# Editing an antibody against a fungal cytochrome b5 domain

The target is a fungal protein containing a cytochrome b5 heme-binding domain, and the sequence here may be just one domain of it. The site spans strands, loops and helices, mixing charged and hydrophobic side chains.

Target: MVPPTTTKPPPKPSAKRGKVMLAPGHGPLDWANLKKSGQDLRGVDTLLRVTPSMLKEHRTRDDAWSAFNGKVYNVTSYLPYHPGGEKELMRVAGRDGSKLFALTHAWVNLDYMLDACLIGFLVPEP

Starting antibody Fv: VH: EVQLEQSGAELMKPGASVKISCKATGYISKYYAIEWIKQRPGHSLEWIGEIYIRLGLAYYNEKVKGKVTFTADASSNTAYMQLSSLTSEDSAVYYCARGRRRTKYWGQGTTLTVSS VL: DIELTQSPATLSVTPGDSVSLSCRASQSVDIFLHWYQQKSHESPRLLIKYVSILASGIPSRFSGSGSGTDFTLSINSVETEDFGVYFCQQASRSSVTFGGGTKLDIK

This is the structural model for those sequences.
């Protein structure tokens, strides 16, 4: 019975973190291949110094940044590949997602997962 | 494709202030930043800081706090670095630079000489 | 600040020799280590980004390797245009520092 409703299920309780069914072609191997393709997943010329105010400007589905452990990533291209689904990752779009991520994804190696999406480092407001 | 043109050499007295410019041509983006780097004769390179020209946001090396002020004119794509209370230790070549993808563009350098 | 120690300070070679230049960081800089070349009376020139990625227009005789705290710039078969000073730079987190440089001289 799993397939028919998994693309748009009811919201699950936050304490139960299950994976959602992703669209075909969005598994872990597909993500790895996209990272190797040479496609620009960053959208910036060089690594940036990113303030919280800058970060907040990038909180939409088509232009999403998030910070994890002091590093800022453009997560826009990753949203379809996120095992927890786009909606869950969008909860930290435009903000520092370190605390929420640590509680729910402690075993994930962000450096390998999002390495091609790194756009800079989170810095205090000047 | 990107070019950085710096203002000419400066000869200044101790205690004065000086303003060095760096005009950029070519590709421009929202997070367009100009870095400033100092090099005294016989010394290594020192990062002074950077300014995002369109945002007006500046970041400084802690070692230059109170010495250096960055400003920018977004309409002319020009970054400025002002050095105050000049001493002989400020005598150096100052470079502006900008990274883009796998290239780093450098200005030609501005030589500042501070002597009495 | 993260200190970068380059060795040797000076390296004298004959064109055609292959050389390795060392850069050691006082703490891990991850992959945020870059190499520059500066010839006499010129602006610096980016050679290598992120440890091992050649900058645009840099000859393939240049290569970089290393990780964490120990990094190497290698030049296979030095040419006369390669003489000058080489700097490593770290740009991890918000800090930026340069090494003291290695001068590559004709023997």
């Amino acid at each position: 019975m799993v397939p028919p409703t998994t693309t748009k299920p009811p919201p699950k309780p936050s304490a139960k973190r299950g994976k959602v069914m992703l669209a075909p072609g969005h598994g872990p191997l597909d993500w790895a291949n996209l990272k190797k393709s040479g496609q620009d997943l960053r959208g910036v010329d060089t690594l940036l110094r990113v303030t919280p105010s800058m970060l907040k400007e990038h909180r939409t589905r088509d232009d999403a940044w998030s910070a994890f452990n002091g590093k800022v990533y453009n997560v826009t291209s990753y949203l379809p590949y996120h095992p927890g689904g786009e909606k869950e990752l969008m909860r930290v779009a435009g903000r520092d997602g370190s605390k929420l991520f640590a509680l729910t994804h402690a075993w994930v190696n962000l450096d390998y997962m999002l390495d091609a999406c790194l756009i800079g480092f989170l810095v205090p407001e000047p | 494709e990107v070019q950085l043109e710096q203002s000419g050499a400066e000869l200044m007295k101790p205690g004065a202030s000086v303003k060095i410019s760096c005009k950029a041509t070519g590709y421009i983006s929202k997070y367009y930043a100009i870095e400033w780097i100092k090099q005294r004769p016989g010394h290594s390179l020192e990062w002074i800081g950077e300014i995002y020209i369109r945002l007006g946001l500046a970041y400084y090396n802690e070692k230059v706090k109170g010495k250096v002020t960055f400003t920018a004119d977004a309409s002319s794509n020009t970054a400025y670095m002002q050095l105050s209370s000049l001493t002989s230790e400020d005598s150096a070549v100052y470079y502006c630079a900008r990274g883009r993808r796998r290239t780093k563009y450098w200005g030609q350098g501005t030589t500042l000489t501070v002597s009495s | 600040d993260i200190e970068l120690t380059q060795s040797p300070a000076t390296l004298s070679v004959t064109p055609g020799d292959s050389v390795s230049l060392s850069c050691r960081a006082s703490q891990s800089v991850d992959i945020f280590l870059h190499w520059y070349q500066q010839k006499s009376h010129e602006s610096p020139r980016l050679l290598i980004k992120y440890v091992s990625i050649l900058a645009s227009g840099i000859p393939s005789r240049f290569s970089g390797s290393g990780s964490g705290t120990d990094f190497t710039l290698s030049i296979n078969s030095v040419e006369t245009e390669d003489f000058g000073v080489y700097f490593c730079q770290q740009a991890s987190r918000s800090s930026v520092t340069f090494g003291g440089g290695t001068k590559l001289d004709i023997k």

Structures and outcomes here are all computed, so experiments could tell a different story. Antibody residues are marked HC (heavy chain) or LC (light chain) and numbered sequentially along each; unmarked residues are the target's. Each candidate is compared with the best so far, the working design.

## Candidate 1

How does binding shift, if at all, with HC p.Leu57Val?

Prediction: It shifts sharply downward. HC Leu57, in CDR-H2, rests against Met54 and Pro126, and with valine no reliable binding mode emerges. The shorter side chain may not reach this nonpolar patch.

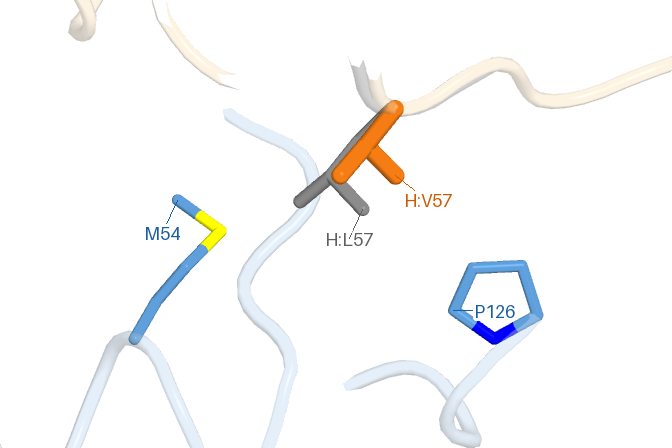
HC p.Leu57Val laid onto the earlier pose near Met54 and Pro126, with the old side chain gray, the new orange and target residues blue. Throughout, dashed lines are the polar contacts of just the one model drawn; the text goes by what most predictions agree on, which may be fewer bonds.

## Candidate 2

Can I order HC p.Ser29Gly + p.Tyr52His + p.Leu55Phe without losing binding?

Prediction: No, binding likely drops steeply. Beforehand, HC Ser29 grazes Asp45, HC Tyr52 hydrogen-bonds to the Arg49 backbone, and HC Leu55 sits against Met54. The variant cannot be placed confidently, and no single edit can be blamed.

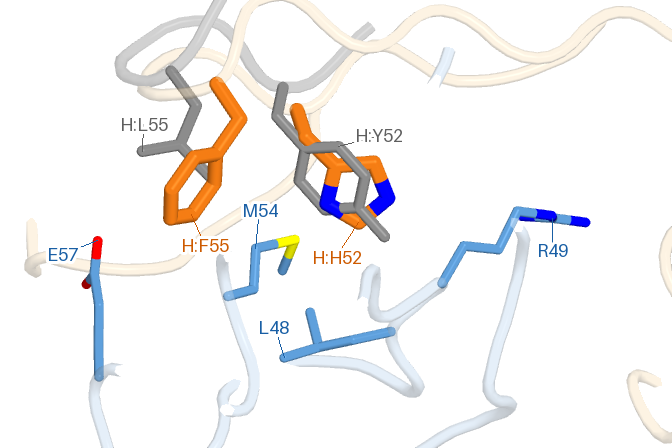
HC p.Tyr52His + p.Leu55Phe with Leu48, Arg49, Met54 and Glu57.

## Candidate 3

What does LC p.Ser95Thr do to affinity?

Prediction: Affinity decreases. Serine and threonine both just brush Arg49 from CDR-L3, so the contacts leave the loss unexplained.

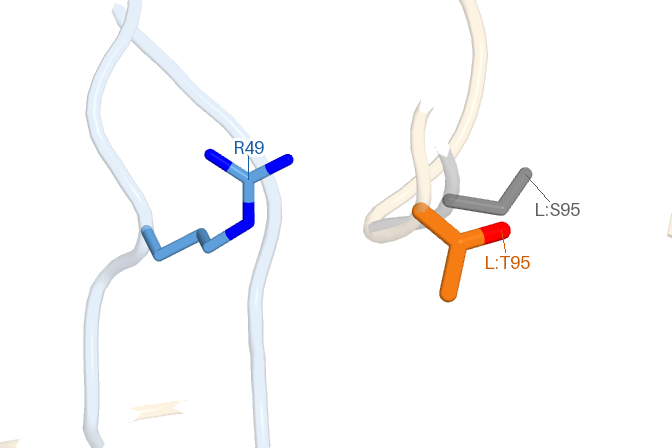
LC p.Ser95Thr beside Arg49.

## Candidate 4

Is the interaction likely to be reinforced by HC p.Arg101Tyr?

Prediction: No, it is likely left as is. This CDR-H3 position keeps its backbone hydrogen bond to Asp45, which needs no particular side chain. The ring adds packing on Arg42, Asp45, Thr46 and Leu47 without evident benefit. The starting sequence remains the working design.

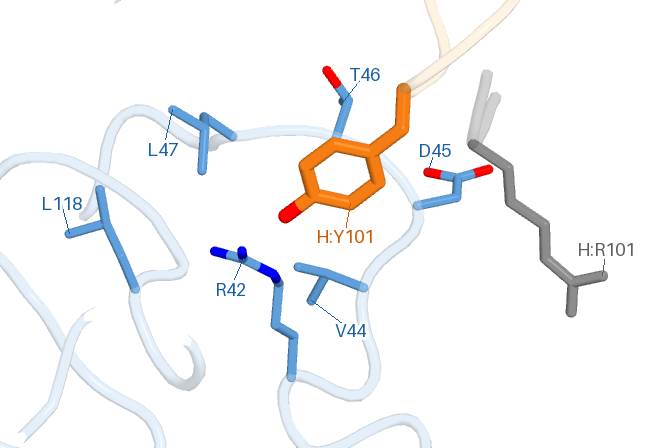
HC p.Arg101Tyr with Arg42, Asp45, Thr46 and Leu47.

## Candidate 5

After LC p.Ser92Thr, does the antibody attach better?

Prediction: Yes, it attaches better. Both residues only skim Phe121, so the contacts offer no explanation, though a branched side chain might steady CDR-L3. The edit joins the working design.

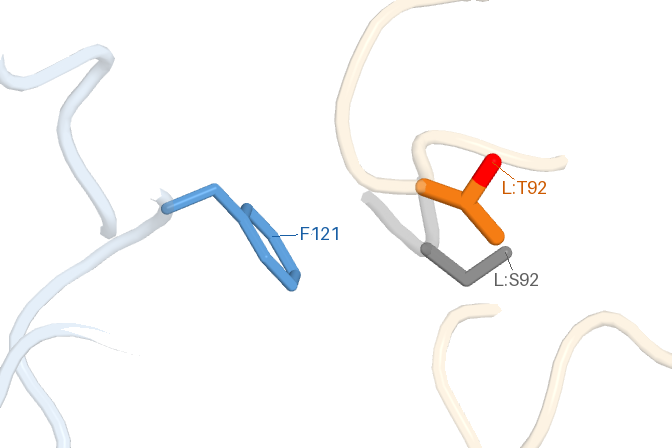
LC p.Ser92Thr beside Phe121.

## Candidate 6

Which way does binding move with HC p.Glu50Trp + p.Tyr59Trp?

Prediction: It moves far downward. HC Glu50's salt bridge to Arg49 disappears, and its replacement lies against Met54. HC Trp59 keeps Arg49 but loses Val123 and Pro126. The antibody shifts, and HC Tyr31 gives up its hydrogen bond to His58. Lost charge pairing and added bulk may both contribute.

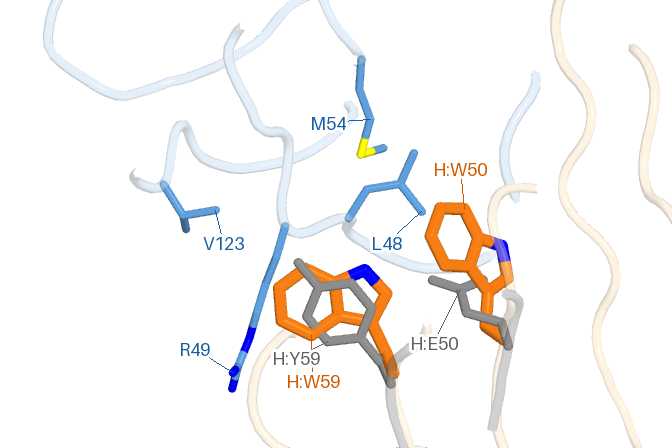
HC p.Glu50Trp + p.Tyr59Trp near Leu48, Arg49, Met54 and Val123, with the old binder laid onto the new pose.

## Candidate 7

Is HC p.Tyr59Ala + LC p.Lys49Arg safe to order?

Prediction: No, binding likely falls a long way, with no dependable pose. HC Tyr59 covers Arg49, Val123 and Pro126, a span too wide for alanine. That is a plausible cause, but the framework residue LC Lys49, which hydrogen-bonds to the Met1 backbone, changes too.

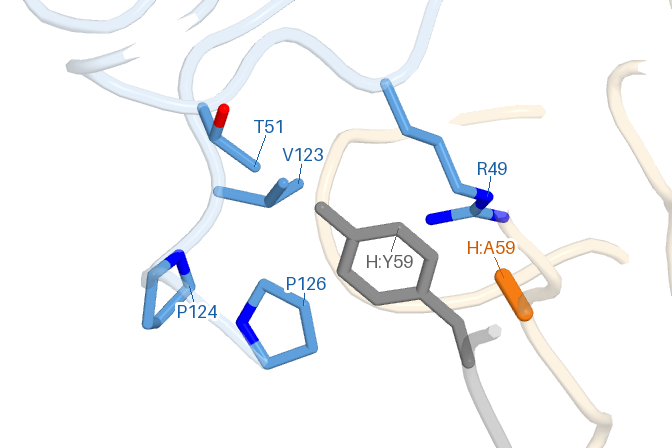
HC p.Tyr59Ala with Arg49, Val123 and Pro126.

## Candidate 8

How does HC p.Tyr52Arg + p.Gly99Tyr affect affinity?

Prediction: Affinity decreases. HC Tyr99 gains packing on Asp45 and Thr46, but HC Arg52 lacks tyrosine's hydrogen bond to the Arg49 backbone, and HC Glu50 loses its salt bridge. A positive charge beside Arg49 may be unwelcome, although neither edit is tested alone.

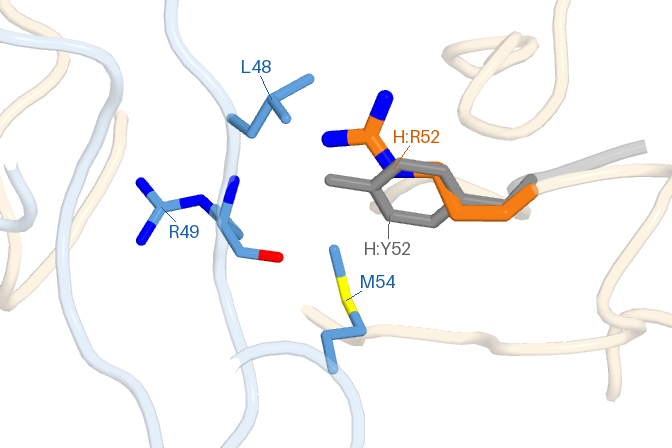
HC p.Tyr52Arg with Leu48, Arg49 and Met54.

## Candidate 9

Does HC p.Ala33Val + LC p.Arg93Ala strengthen the interaction?

Prediction: Yes, it is likely reinforced. HC Val33 reaches lightly to Leu48, where alanine has no steady contact, and LC Ala93 keeps arginine's packing on Phe121. HC Tyr52 also settles against Leu48 and Met54. A closer nonpolar fit may be responsible, and both edits carry forward.

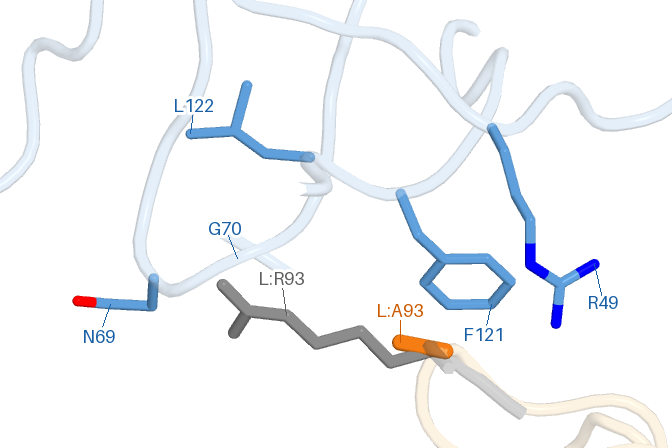
LC p.Arg93Ala with Arg49 and Phe121.

## Candidate 10

Does the antibody hold on better after HC p.Leu57Tyr + LC p.Ile31Tyr + p.Ala91Ile?

Prediction: No, about as before. HC Tyr57 adds Thr51 and Met54 to leucine's contact with Pro126. LC Tyr31 newly meets Leu118, while LC Ile91 grazes Leu47 and Arg49 as well as Phe121. Despite the wider contact, the working design stays unchanged.

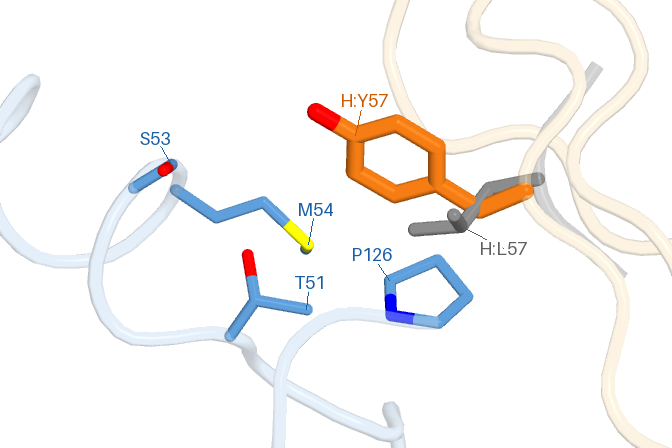
HC p.Leu57Tyr with Thr51, Met54 and Pro126.

## Candidate 11

Does binding shift with LC p.Ile31Tyr alone?

Prediction: It stays about level. In CDR-L1, isoleucine makes no lasting target contact and tyrosine only brushes Leu118, perhaps too lightly to matter. The edit is set aside.

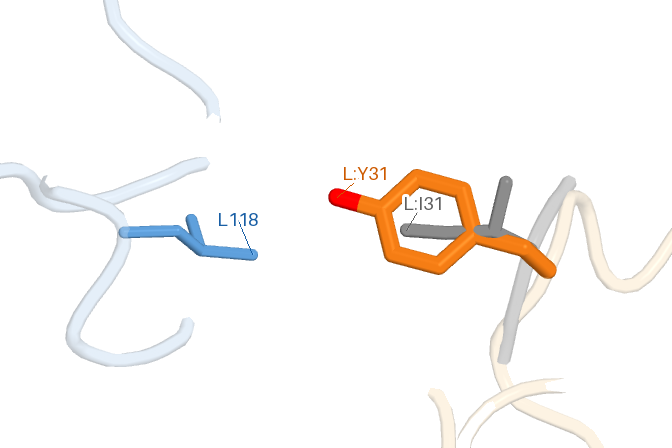
LC p.Ile31Tyr beside Leu118.

## Candidate 12

Can I order HC p.Leu57Glu and keep binding?

Prediction: No, binding likely drops. Glutamate still lies against Pro126, as leucine does, but brings a charge to a nonpolar contact. Taken with valine and tyrosine, this suggests the position needs both reach and hydrophobic surface.

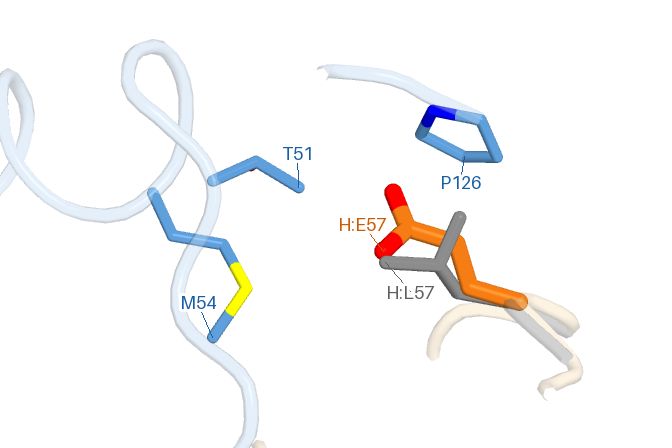
HC p.Leu57Glu with Thr51, Met54 and Pro126.

## Candidate 13

What is the effect on affinity of LC p.Ile31Tyr + p.Phe32Ile + p.Ala91Ile?

Prediction: Affinity increases. LC Ile32 keeps phenylalanine's contacts with Leu118 and Phe121 but releases Leu47 and Lys71. LC Ile91 now presses on Leu47 and Phe121, and LC Tyr31 on Asp115 and Leu118.

Those two substitutions bring no predicted gain in candidate 10, so removing the ring at LC position 32 may give them room. That edit is never tested alone, however. All three enter the working design.

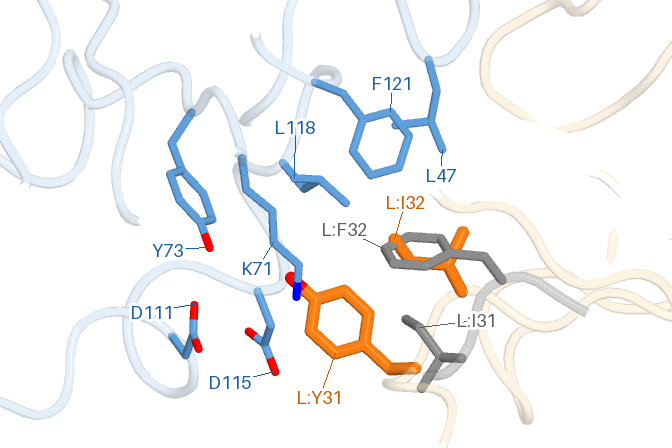
LC p.Ile31Tyr + p.Phe32Ile with Leu47, Lys71, Asp115, Leu118 and Phe121.

## Candidate 14

Is the interaction reinforced by HC p.Ile53Val + p.Arg102Asn + LC p.Ser95Gly?

Prediction: No, it is likely much the same. HC position 53 makes no steady contact either way, and LC Gly95 now skims Arg49. HC Asn102 loses arginine's hydrogen bond to the Gly38 backbone, and HC Arg101 loses its backbone bond to Asp45, so these links may be dispensable here. The edits are not kept.

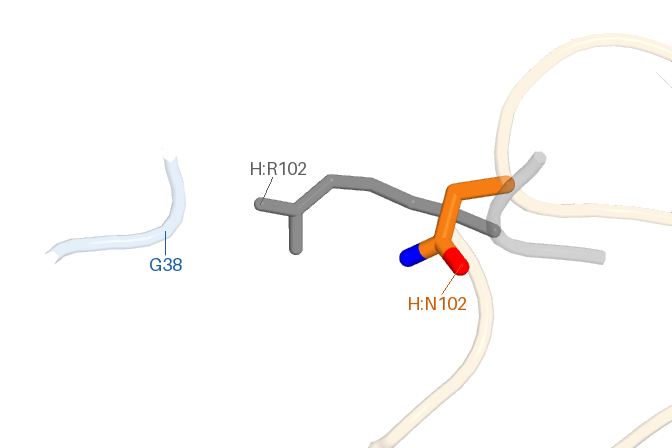
HC p.Arg102Asn near Gly38.

## Candidate 15

Does the antibody attach better after HC p.Tyr32Phe + p.Leu57Tyr + p.Lys104Glu?

Prediction: No, about as before. HC positions 32 and 104 have no steady target contact before or after. HC Tyr57 again extends from Pro126 to Thr51 and Met54, and seems tolerated. The working design stands.

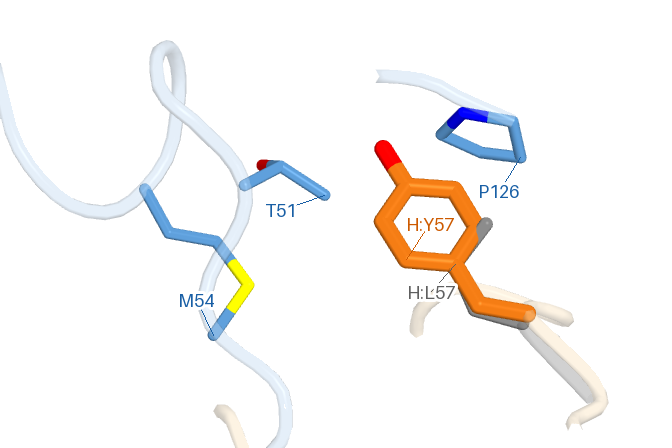
HC p.Leu57Tyr with Thr51, Met54 and Pro126.

## The final design

Candidate 13 is the overall best, with a confidently modelled interface and far better predicted binding than the start. It carries HC p.Ala33Val + LC p.Ile31Tyr + p.Phe32Ile + p.Ala91Ile + p.Ser92Thr + p.Arg93Ala.

Final sequence: VH: EVQLEQSGAELMKPGASVKISCKATGYISKYYVIEWIKQRPGHSLEWIGEIYIRLGLAYYNEKVKGKVTFTADASSNTAYMQLSSLTSEDSAVYYCARGRRRTKYWGQGTTLTVSS VL: DIELTQSPATLSVTPGDSVSLSCRASQSVDYILHWYQQKSHESPRLLIKYVSILASGIPSRFSGSGSGTDFTLSINSVETEDFGVYFCQQITASSVTFGGGTKLDIK

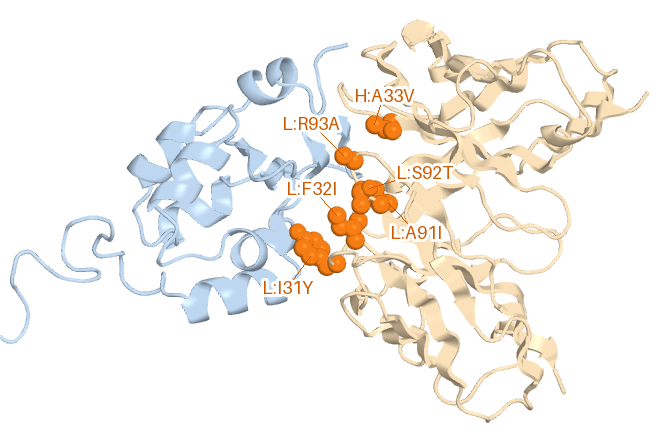
The final complex, target pale blue and antibody pale orange, with side chains that differ from the start as orange spheres.

## What this target wants

The predictions favor surrounding Arg49 with an acid at HC position 50, tyrosines at HC positions 52 and 59, and backbone hydrogen bonds from LC Thr92 and LC Ala93. HC Tyr31 lies against Leu48, Met54, His58 and Trp65, and CDR-H3 arginines pair with Asp40 and Asp45, though HC Arg101 looks replaceable.

Over Leu47, Leu118 and Phe121, they favor a combination of tyrosine at LC position 31 and isoleucines at LC positions 32 and 91. Valine at HC position 33 with alanine at LC position 93 also fares well, and Pro126 suits leucine or tyrosine at HC position 57.

They disfavor valine or glutamate at HC position 57, threonine at LC position 95, and the combinations that replace HC Glu50, HC Tyr52 or HC Tyr59. Extra contact alone does not reliably improve predicted binding.